# Designing a minibinder against a bacterial peptidase A2 domain-containing protein

Target sequence: MRFPYREFSRGQFAPIVNLEVWGGGRWIEVEAYIDSGATYSIFHADTAGILGIAYANGKKIMIRVGDGNLISVYLNKLPVKFAEHRFNAAVGFSKDLGVGFNLLGRVDFFDRFRICFNDKEKFLETTYL

Starting binder, 83 residues: RVVIEADADRAERAVRDLRLDHPPEAGQLFRVRDPEAGQSLIQLGGGNVVRLTRDRLDPDRVRVTIDMRNRELADALLAALRQ

Computed backbone of the complex, before any changes:
Amino acid sequence: MRFPYREFSRGQFAPIVNLEVWGGGRWIEVEAYIDSGATYSIFHADTAGILGIAYANGKKIMIRVGDGNLISVYLNKLPVKFAEHRFNAAVGFSKDLGVGFNLLGRVDFFDRFRICFNDKEKFLETTYL
Amino acid sequence: RVVIEADADRAERAVRDLRLDHPPEAGQLFRVRDPEAGQSLIQLGGGNVVRLTRDRLDPDRVRVTIDMRNRELADALLAALRQ
């Protein structure tokens, strides 16, 4: 499937895409940055409130972020729809995520899809593996 | 907190332009959309939040709830909604 990059600042494009996450008895559309540098997908805790889930019941882990700080992340296995496929994915929630994006990481995403980035044409393509 | 009624297409363009013209220091927190409820939440970083709720009777109208700590951002959005 092909996803156009999103303009996040004037003239600046990034691989930010939509996926759907099941929560509170319905599918919620979420924007996320496709981040091959992240082991786990990490969403801001505010997103859990909209999804209607008690994210802190998940497994707590500590993750080192790009500035060297450790943050607490609560892993939750959630039904998702991504690139026209439905599956359960590990999604971390943190109130301490310091970046301005929700992140899709390698576990349950890059290990299910080949993801090809085309920065010249401003799109990415997914192939289910 | 400010609440204003606006044209749906104008509100969408105003929020898009605000996100593009006023990026937060670490990037932008992104939109979450509940299509069943006709609601969208847009986080702009630093505790600045915009909510769009479609009118149940007129889908071309939205209620825009502005919950922003940054007065300059709030004023820019309000000005854009009046165009």
């Amino acid at each position: 499937m092909r996803f156009p990059y999103r303009e996040f600042s004037r003239g600046q494009f990034a691989p930010i895409v939509n996926l759907e996450v099941w929560g509170g008895g319905r599918w919620i559309e979420v924007e996320a940055y496709i981040d091959s540098g992240a082991t786990y997908s990490i969403f801001h805790a505010d997103t859990a409130g909209i999804l209607g889930i008690a994210y802190a019941n998940g497994k707590k882990i500590m993750i080192r972020v790009g500035d060297g700080n450790l943050i607490s992340v609560y892993l939750n296995k959630l039904p998702v729809k991504f690139a026209e496929h439905r599956f359960n994915a590990a999604v971390g929630f943190s109130k301490d995520l310091g970046v301005g994006f929700n992140l899709l990481g390698r576990v349950d995403f890059f290990d299910r899809f080949r993801i090809c980035f085309n920065d010249k044409e401003k799109f990415l393509e997914t192939t289910y593996l | 907190r400010v609440v204003i009624e606006a044209d749906a297409d104008r509100a969408e363009r105003a929020v898009r332009d605000l996100r593009l013209d006023h990026p937060p220091e670490a990037g932008q927190l992104f939109r979450v959309r509940d299509p069943e409820a006709g609601q969208s939440l847009i986080q702009l970083g630093g505790g600045n939040v915009v909510r769009l709720t479609r009118d149940r009777l007129d889908p071309d109208r939205v209620r825009v709830t502005i919950d922003m700590r940054n007065r300059e951002l709030a004023d820019a959005l309000l000005a854009a909604l009046r165009q």

The site on this peptidase A2 domain-containing protein centred on a strand carrying target I28 to E31, beside a helix bearing D46, T47 and I50. The binder laid its second strand along this surface, while its first helix reached target E7 to R10. Every structure was computed, and every verdict on binding came from prediction rather than measurement.

## 1. R19→K and L29→E

As a result of R19→K and L29→E, predicted affinity decreased, and the starting design remained the running best. Binder R19 had formed a salt bridge with target E31, while binder L29 had grazed target G100 and F101. The mutant could not be placed reliably. Lysine preserves the charge, so the new acid near an uncharged loop was a plausible but unproven culprit.

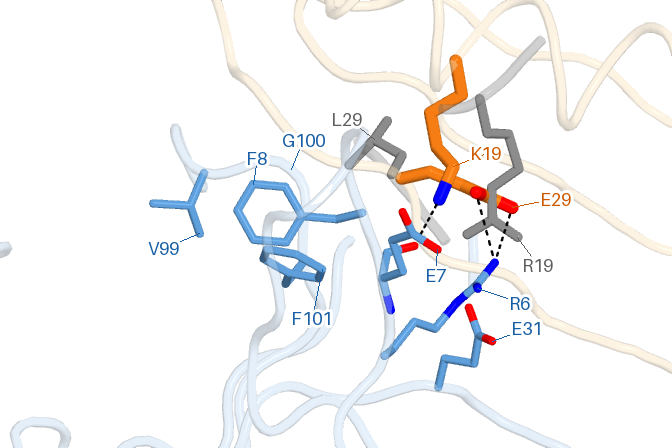
L29→E and R19→K near target E31, G100 and F101, with old side chains gray, new ones orange and target residues blue. Only one of the repeated predictions is pictured each time, with dashes for its possible hydrogen bonds; the text follows the consensus of the predictions, so the two can differ.

## 2. R19→N, R31→F and V32→A

After R19→N, R31→F and V32→A, the binder showed rough parity in predicted affinity with the running best, which was retained. Binder N19 gave up the salt bridge and only brushed target F8. Binder F31 still lay against target E31 but lost the backbone hydrogen bond, and the smaller A32 kept target I50 while losing T47. The pose shifted, and binder L20 gained a backbone hydrogen bond with target R10, perhaps offsetting these losses.

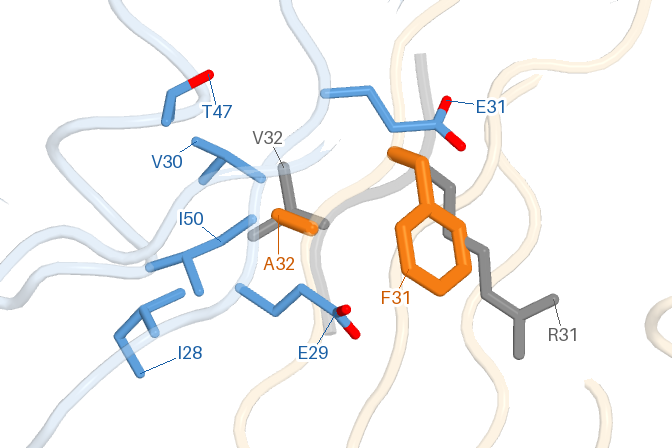
V32→A and R31→F beside target E31, T47 and I50.

## 3. Q28→N, F30→L and R31→L

Relative to the running best, Q28→N, F30→L and R31→L made the modelled interaction weaker, and they were dropped. Binder Q28 had hydrogen-bonded to the backbone of target F8, binder F30 had rested on target I16, E31 and F101, and binder R31 had engaged target E31. All became shorter, possibly losing reach, but no dependable pose emerged to check this.

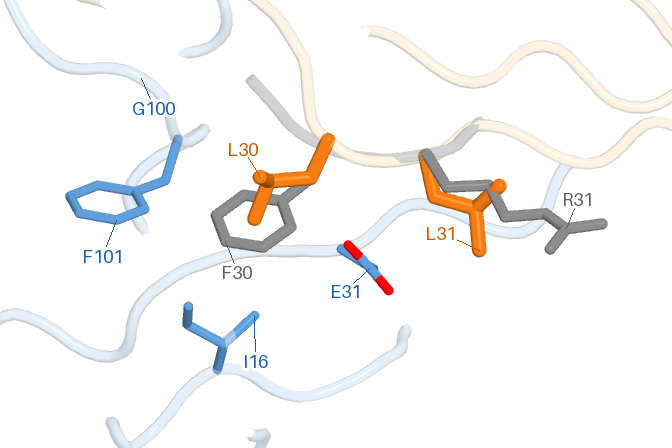
F30→L and R31→L near target I16, E31 and F101.

## 4. L29→H and F30→N

With L29→H and F30→N, predicted binding got better, and this mutant became the running best. Where leucine had made only glancing contact, binder H29 formed a backbone-to-backbone hydrogen bond with target G100. Binder N30 exchanged the phenylalanine's packing for hydrogen bonds to target T47 and N102. A small polar residue may have suited these polar neighbours and let the backbone settle closer, although neither substitution was tested alone.

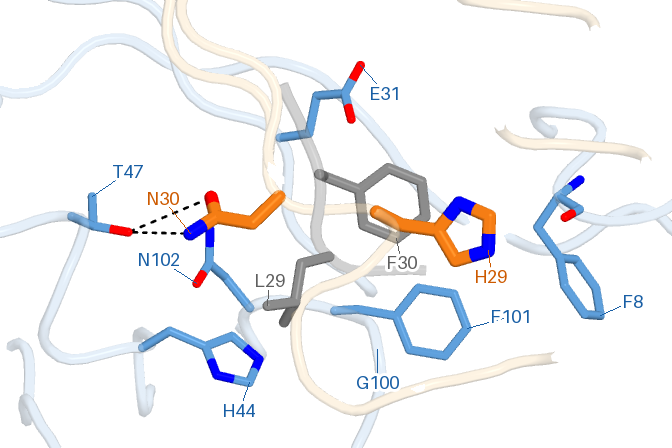
F30→N and L29→H among target T47, G100, F101 and N102.

## 5. R19→E, R33→Y and L41→A

R19→E, R33→Y and L41→A were expected to weaken binding greatly and were discarded. Binder R19 and R33 had formed salt bridges with target E31 and E29, respectively, and binder L41 had covered target I50. No trustworthy complex was found. An acid at position 19 might have repelled target E31, and alanine offered less hydrophobic surface than leucine.

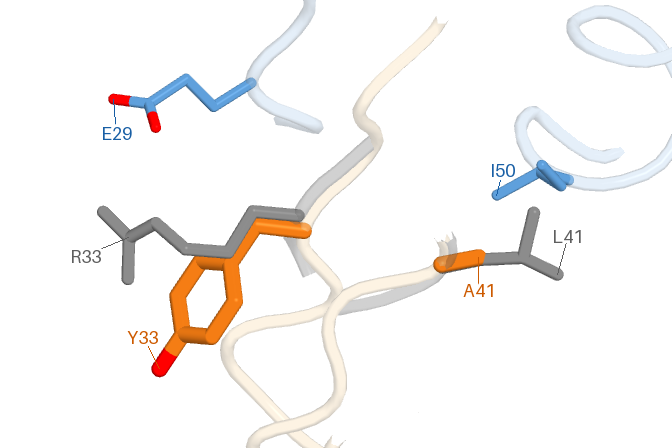
R33→Y and L41→A near target E29 and I50, with the mutant laid onto the earlier design's pose.

## 6. E25→L, Q28→L and D34→Q

The predicted effect of E25→L, Q28→L and D34→Q was unfavorable, so the running best stood. Binder position 25 had no stable contact either way, while L28 gained packing on target H44 and F101. Binder D34 had paired with target R26 and lain against I28, but neutral Q34 scarcely reached either. Binder L20 also lost target F8. The new packing apparently could not repay these losses.

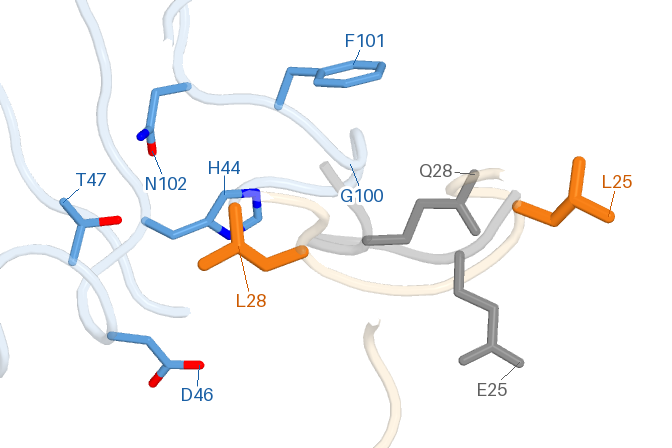
Q28→L and E25→L, shown with target H44, G100 and F101.

## 7. V32→L, R33→Q and E36→N

As a result of V32→L, R33→Q and E36→N, computed affinity fell, and none was kept. Binder L32 added target I28 to the valine's contacts with V30 and I50. Binder Q33 preserved the backbone pairing with target E29 but replaced the salt bridge with a hydrogen bond, and N36 lost a faint contact with target R26. These modest changes did not clearly explain the decline.

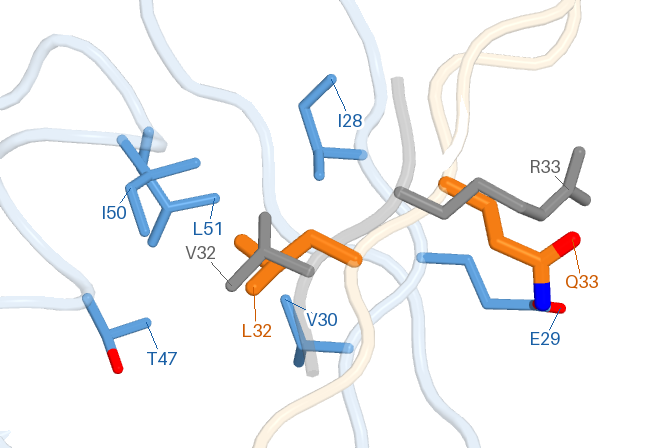
V32→L and R33→Q beside target I28, E29, V30 and I50.

## 8. R19→K, R31→H and D34→M

After R19→K, R31→H and D34→M, the binder showed a large loss in predicted affinity, leaving mutant 4 in place. Binder R19 and R31 had both contacted target E31, and binder D34 had paired with target R26. Methionine cannot make that salt bridge, an inference in line with mutant 6, but the pose was too uncertain to assign blame.

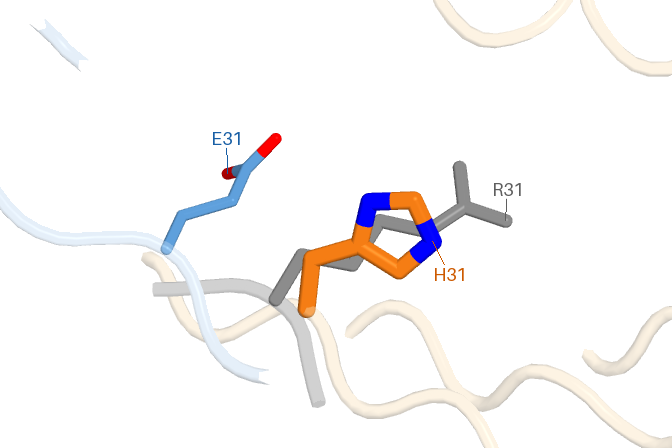
R31→H next to target E31.

## 9. E25→D, V32→Y and R33→A

Relative to the running best, E25→D, V32→Y and R33→A made the modelled interaction stronger, and all were carried forward. Binder Y32 spread across target I28, V30, T47 and I50 and hydrogen-bonded to T47. Tyrosine plausibly suited this patch because its ring could cover nonpolar surface while its hydroxyl met a polar partner.

Binder A33 lost the salt bridge to target E29 but kept the backbone pairing, so that charge pair appeared dispensable here. Binder D25 made no lasting contact. Elsewhere, binder Q28 gained contacts with target G100 and the V99 backbone, while binder L41 left target I50.

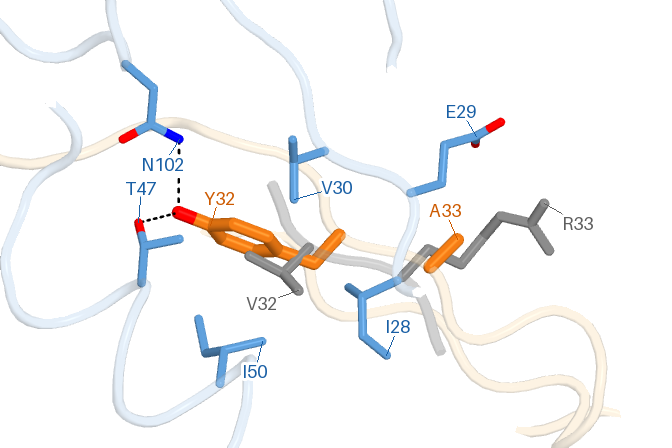
V32→Y and R33→A against target I28, E29, V30, T47 and I50.

## 10. R19→Y, N30→T and Q43→M

When it came to R19→Y, N30→T and Q43→M, predicted binding improved, making this the running best. Binder R19 had paired with target E31 but also sat near the like-charged target R6. Y19 shed both interactions and packed against target F8, a natural partner for an aromatic ring.

Binder N30, by then only loosely engaged, gave way to a threonine that hydrogen-bonded to target E31. Binder M43 merely skimmed target I50, though binder L41 regained its packing there, and Q28 lost its recent contacts. Positions 19 and 30 offered the likeliest explanation, but neither was isolated.

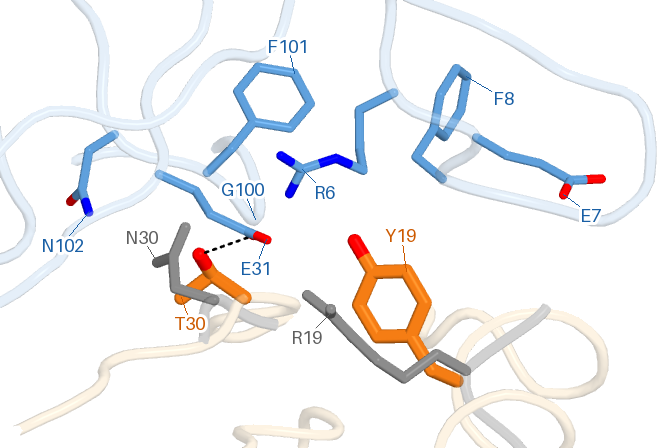
R19→Y and N30→T among target R6, F8 and E31.

## 11. T30→V, Y32→V and A33→R

T30→V, Y32→V and A33→R were expected to weaken binding sharply and were not adopted. Binder V30, similar to threonine in shape but lacking its hydroxyl, lost the bond to target E31 and leaned on H44. Binder V32 retained only target I50, giving up packing on V30 and T47 and hydrogen bonds to T47 and N102. Binder R33 made the same contacts as alanine, without recovering its salt bridge, which pointed to the other substitutions.

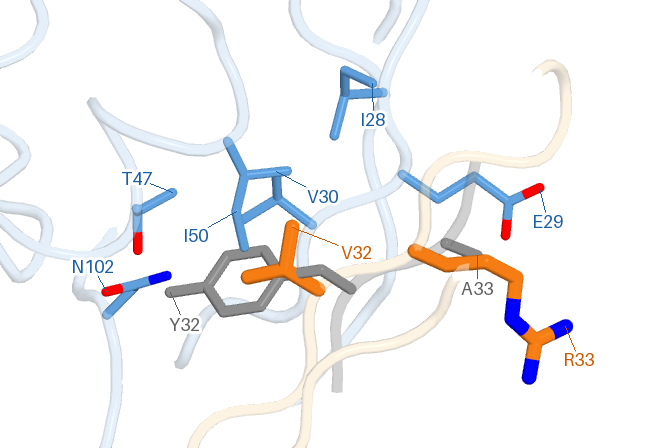
Y32→V and A33→R near target E29, V30, T47, I50 and N102.

## 12. D17→M and D34→E

The predicted effect of D17→M and D34→E was strongly unfavorable, and mutant 10 stayed ahead. Binder D17 and D34 had formed salt bridges with target R10 and R26, respectively. Methionine removed one charge, while glutamate kept the other on a longer side chain. Either lost attraction or altered geometry could have mattered, since the mutant had no credible pose.

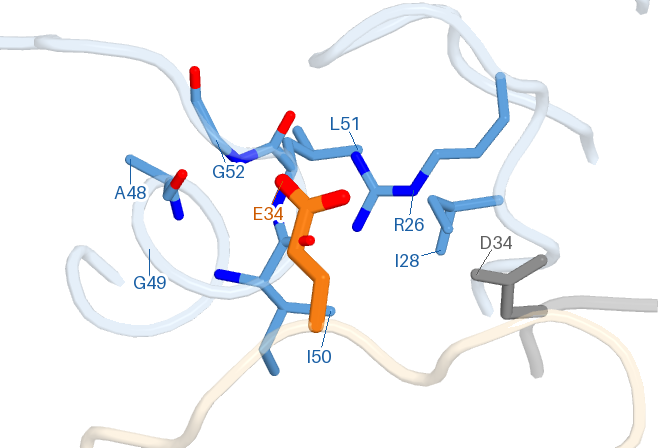
D34→E near target R26 and I28, with the mutant laid onto the earlier design's pose.

## 13. R16→M, P23→W and G27→N

As a result of R16→M, P23→W and G27→N, modelled affinity decreased, and the mutant was set aside. Binder R16 had paired with target E7, despite lying near target R10, whereas M16 had no steady partner. Binder W23 gained packing on target F8 and F101, N27 brushed target H44 and G100, and binder R31 gained a salt bridge with target E31 while nearing R6. The lost E7 pairing may have outweighed the gains, or the loop may have needed its proline and glycine.

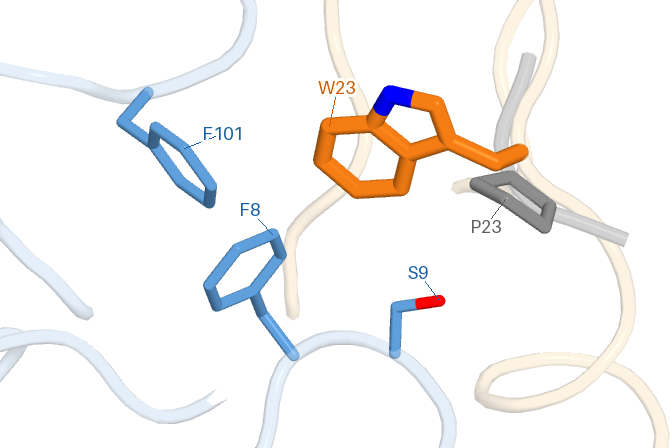
P23→W beside target F8, S9 and F101.

## 14. D21→Q and Y32→F

After D21→Q and Y32→F, the binder showed a steep loss in computed affinity relative to the running best, which stood. Binder F32 preserved the packing on target V30, T47 and I50 but could not hydrogen-bond to T47 or N102. Binder Q21 lost the salt bridge to target R10, and binder D17 and L20 lost their hold on that arginine too. Polar anchoring thus weakened in separate regions, and either could have driven the result.

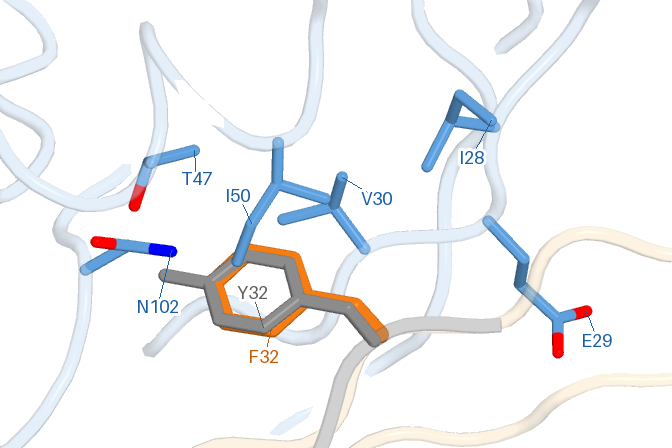
Y32→F among target V30, T47, I50 and N102.

## 15. D21→N and Q28→S

Relative to the running best, D21→N and Q28→S made the predicted interaction neither stronger nor weaker, and they were not kept. Binder N21, unlike the longer glutamine, held target R10 through a hydrogen bond. Binder S28 stayed against target H44 and added hydrogen bonds to H44 and D46, while binder M43 gained packing on D46. Either the charge at position 21 was dispensable or these gains masked its loss.

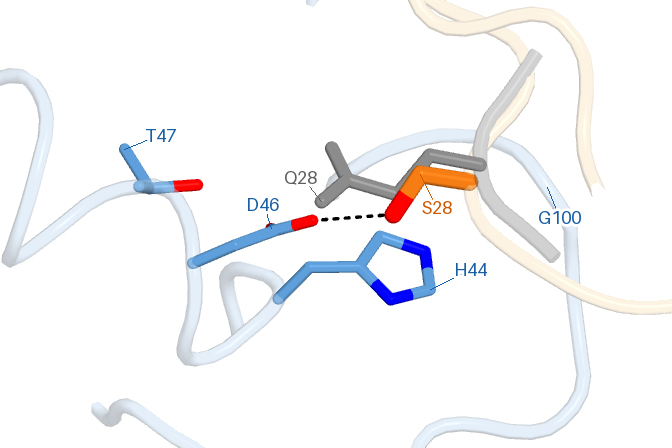
Q28→S beside target H44 and D46.

## 16. H29→F, T30→I and Y32→V

With H29→F, T30→I and Y32→V, predicted binding got much worse, and the running best was unchanged. Binder F29 kept the backbone bond to target G100. Binder I30 traded its hydrogen bond to target E31 for packing on H44 and F101, while V32 lost target V30 and the hydrogen bonds to T47 and N102. Binder R16 also switched from target E7 to E31. As in mutant 11, hydrophobic packing seemed a poor replacement for the hydroxyls at positions 30 and 32.

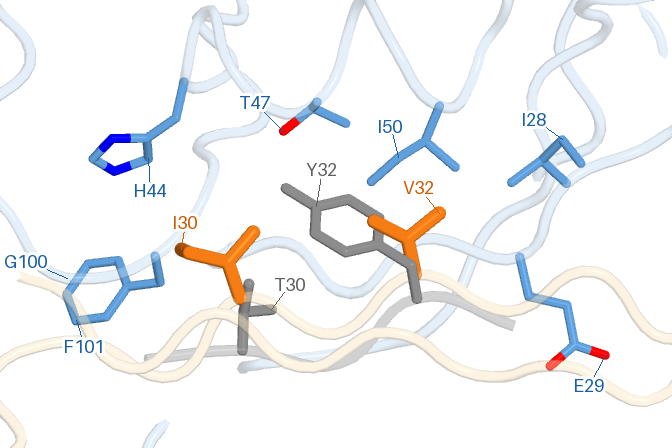
Y32→V and T30→I near target H44, T47, I50 and F101.

## What the predictions favored

Mutant 10 was the best design overall, with a confidently modelled interface and far better predicted binding than the start. It carried R19→Y, E25→D, L29→H, F30→T, V32→Y, R33→A and Q43→M.

Final binder sequence: RVVIEADADRAERAVRDLYLDHPPDAGQHTRYADPEAGQSLIMLGGGNVVRLTRDRLDPDRVRVTIDMRNRELADALLAALRQ

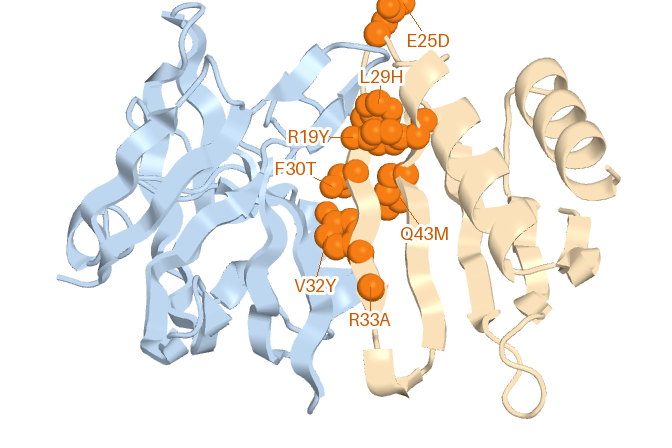
The final complex, with the target pale blue, the binder pale orange and side chains that differ from the start as orange spheres.

Because substitutions came in groups, preferences at single positions remained inferences. Along the binder's second strand, the predictions favored backbone hydrogen bonds from positions 29, 31 and 33 to target G100, E31 and E29, with alanine sufficient at 33. They favored a small polar residue at 30 and tyrosine at 32, covering target V30, T47 and I50 while bonding to T47 and N102. Binder L41 added hydrophobic cover for target I50, and D34 supplied a short acid for target R26.

On the binder's first helix, the predictions favored an aromatic residue at 19 against target F8, leucine at 20 along target E7 to R10, and arginine at 16 facing target E7. Target R10 was best met by aspartate at 17 and a short acid or amide at 21.

The changes to avoid were those that recurred in mutants predicted to bind worse: replacing binder D34, putting lysine or glutamate at 19, and swapping the hydroxyl-bearing residues at 30 and 32 for purely hydrophobic ones.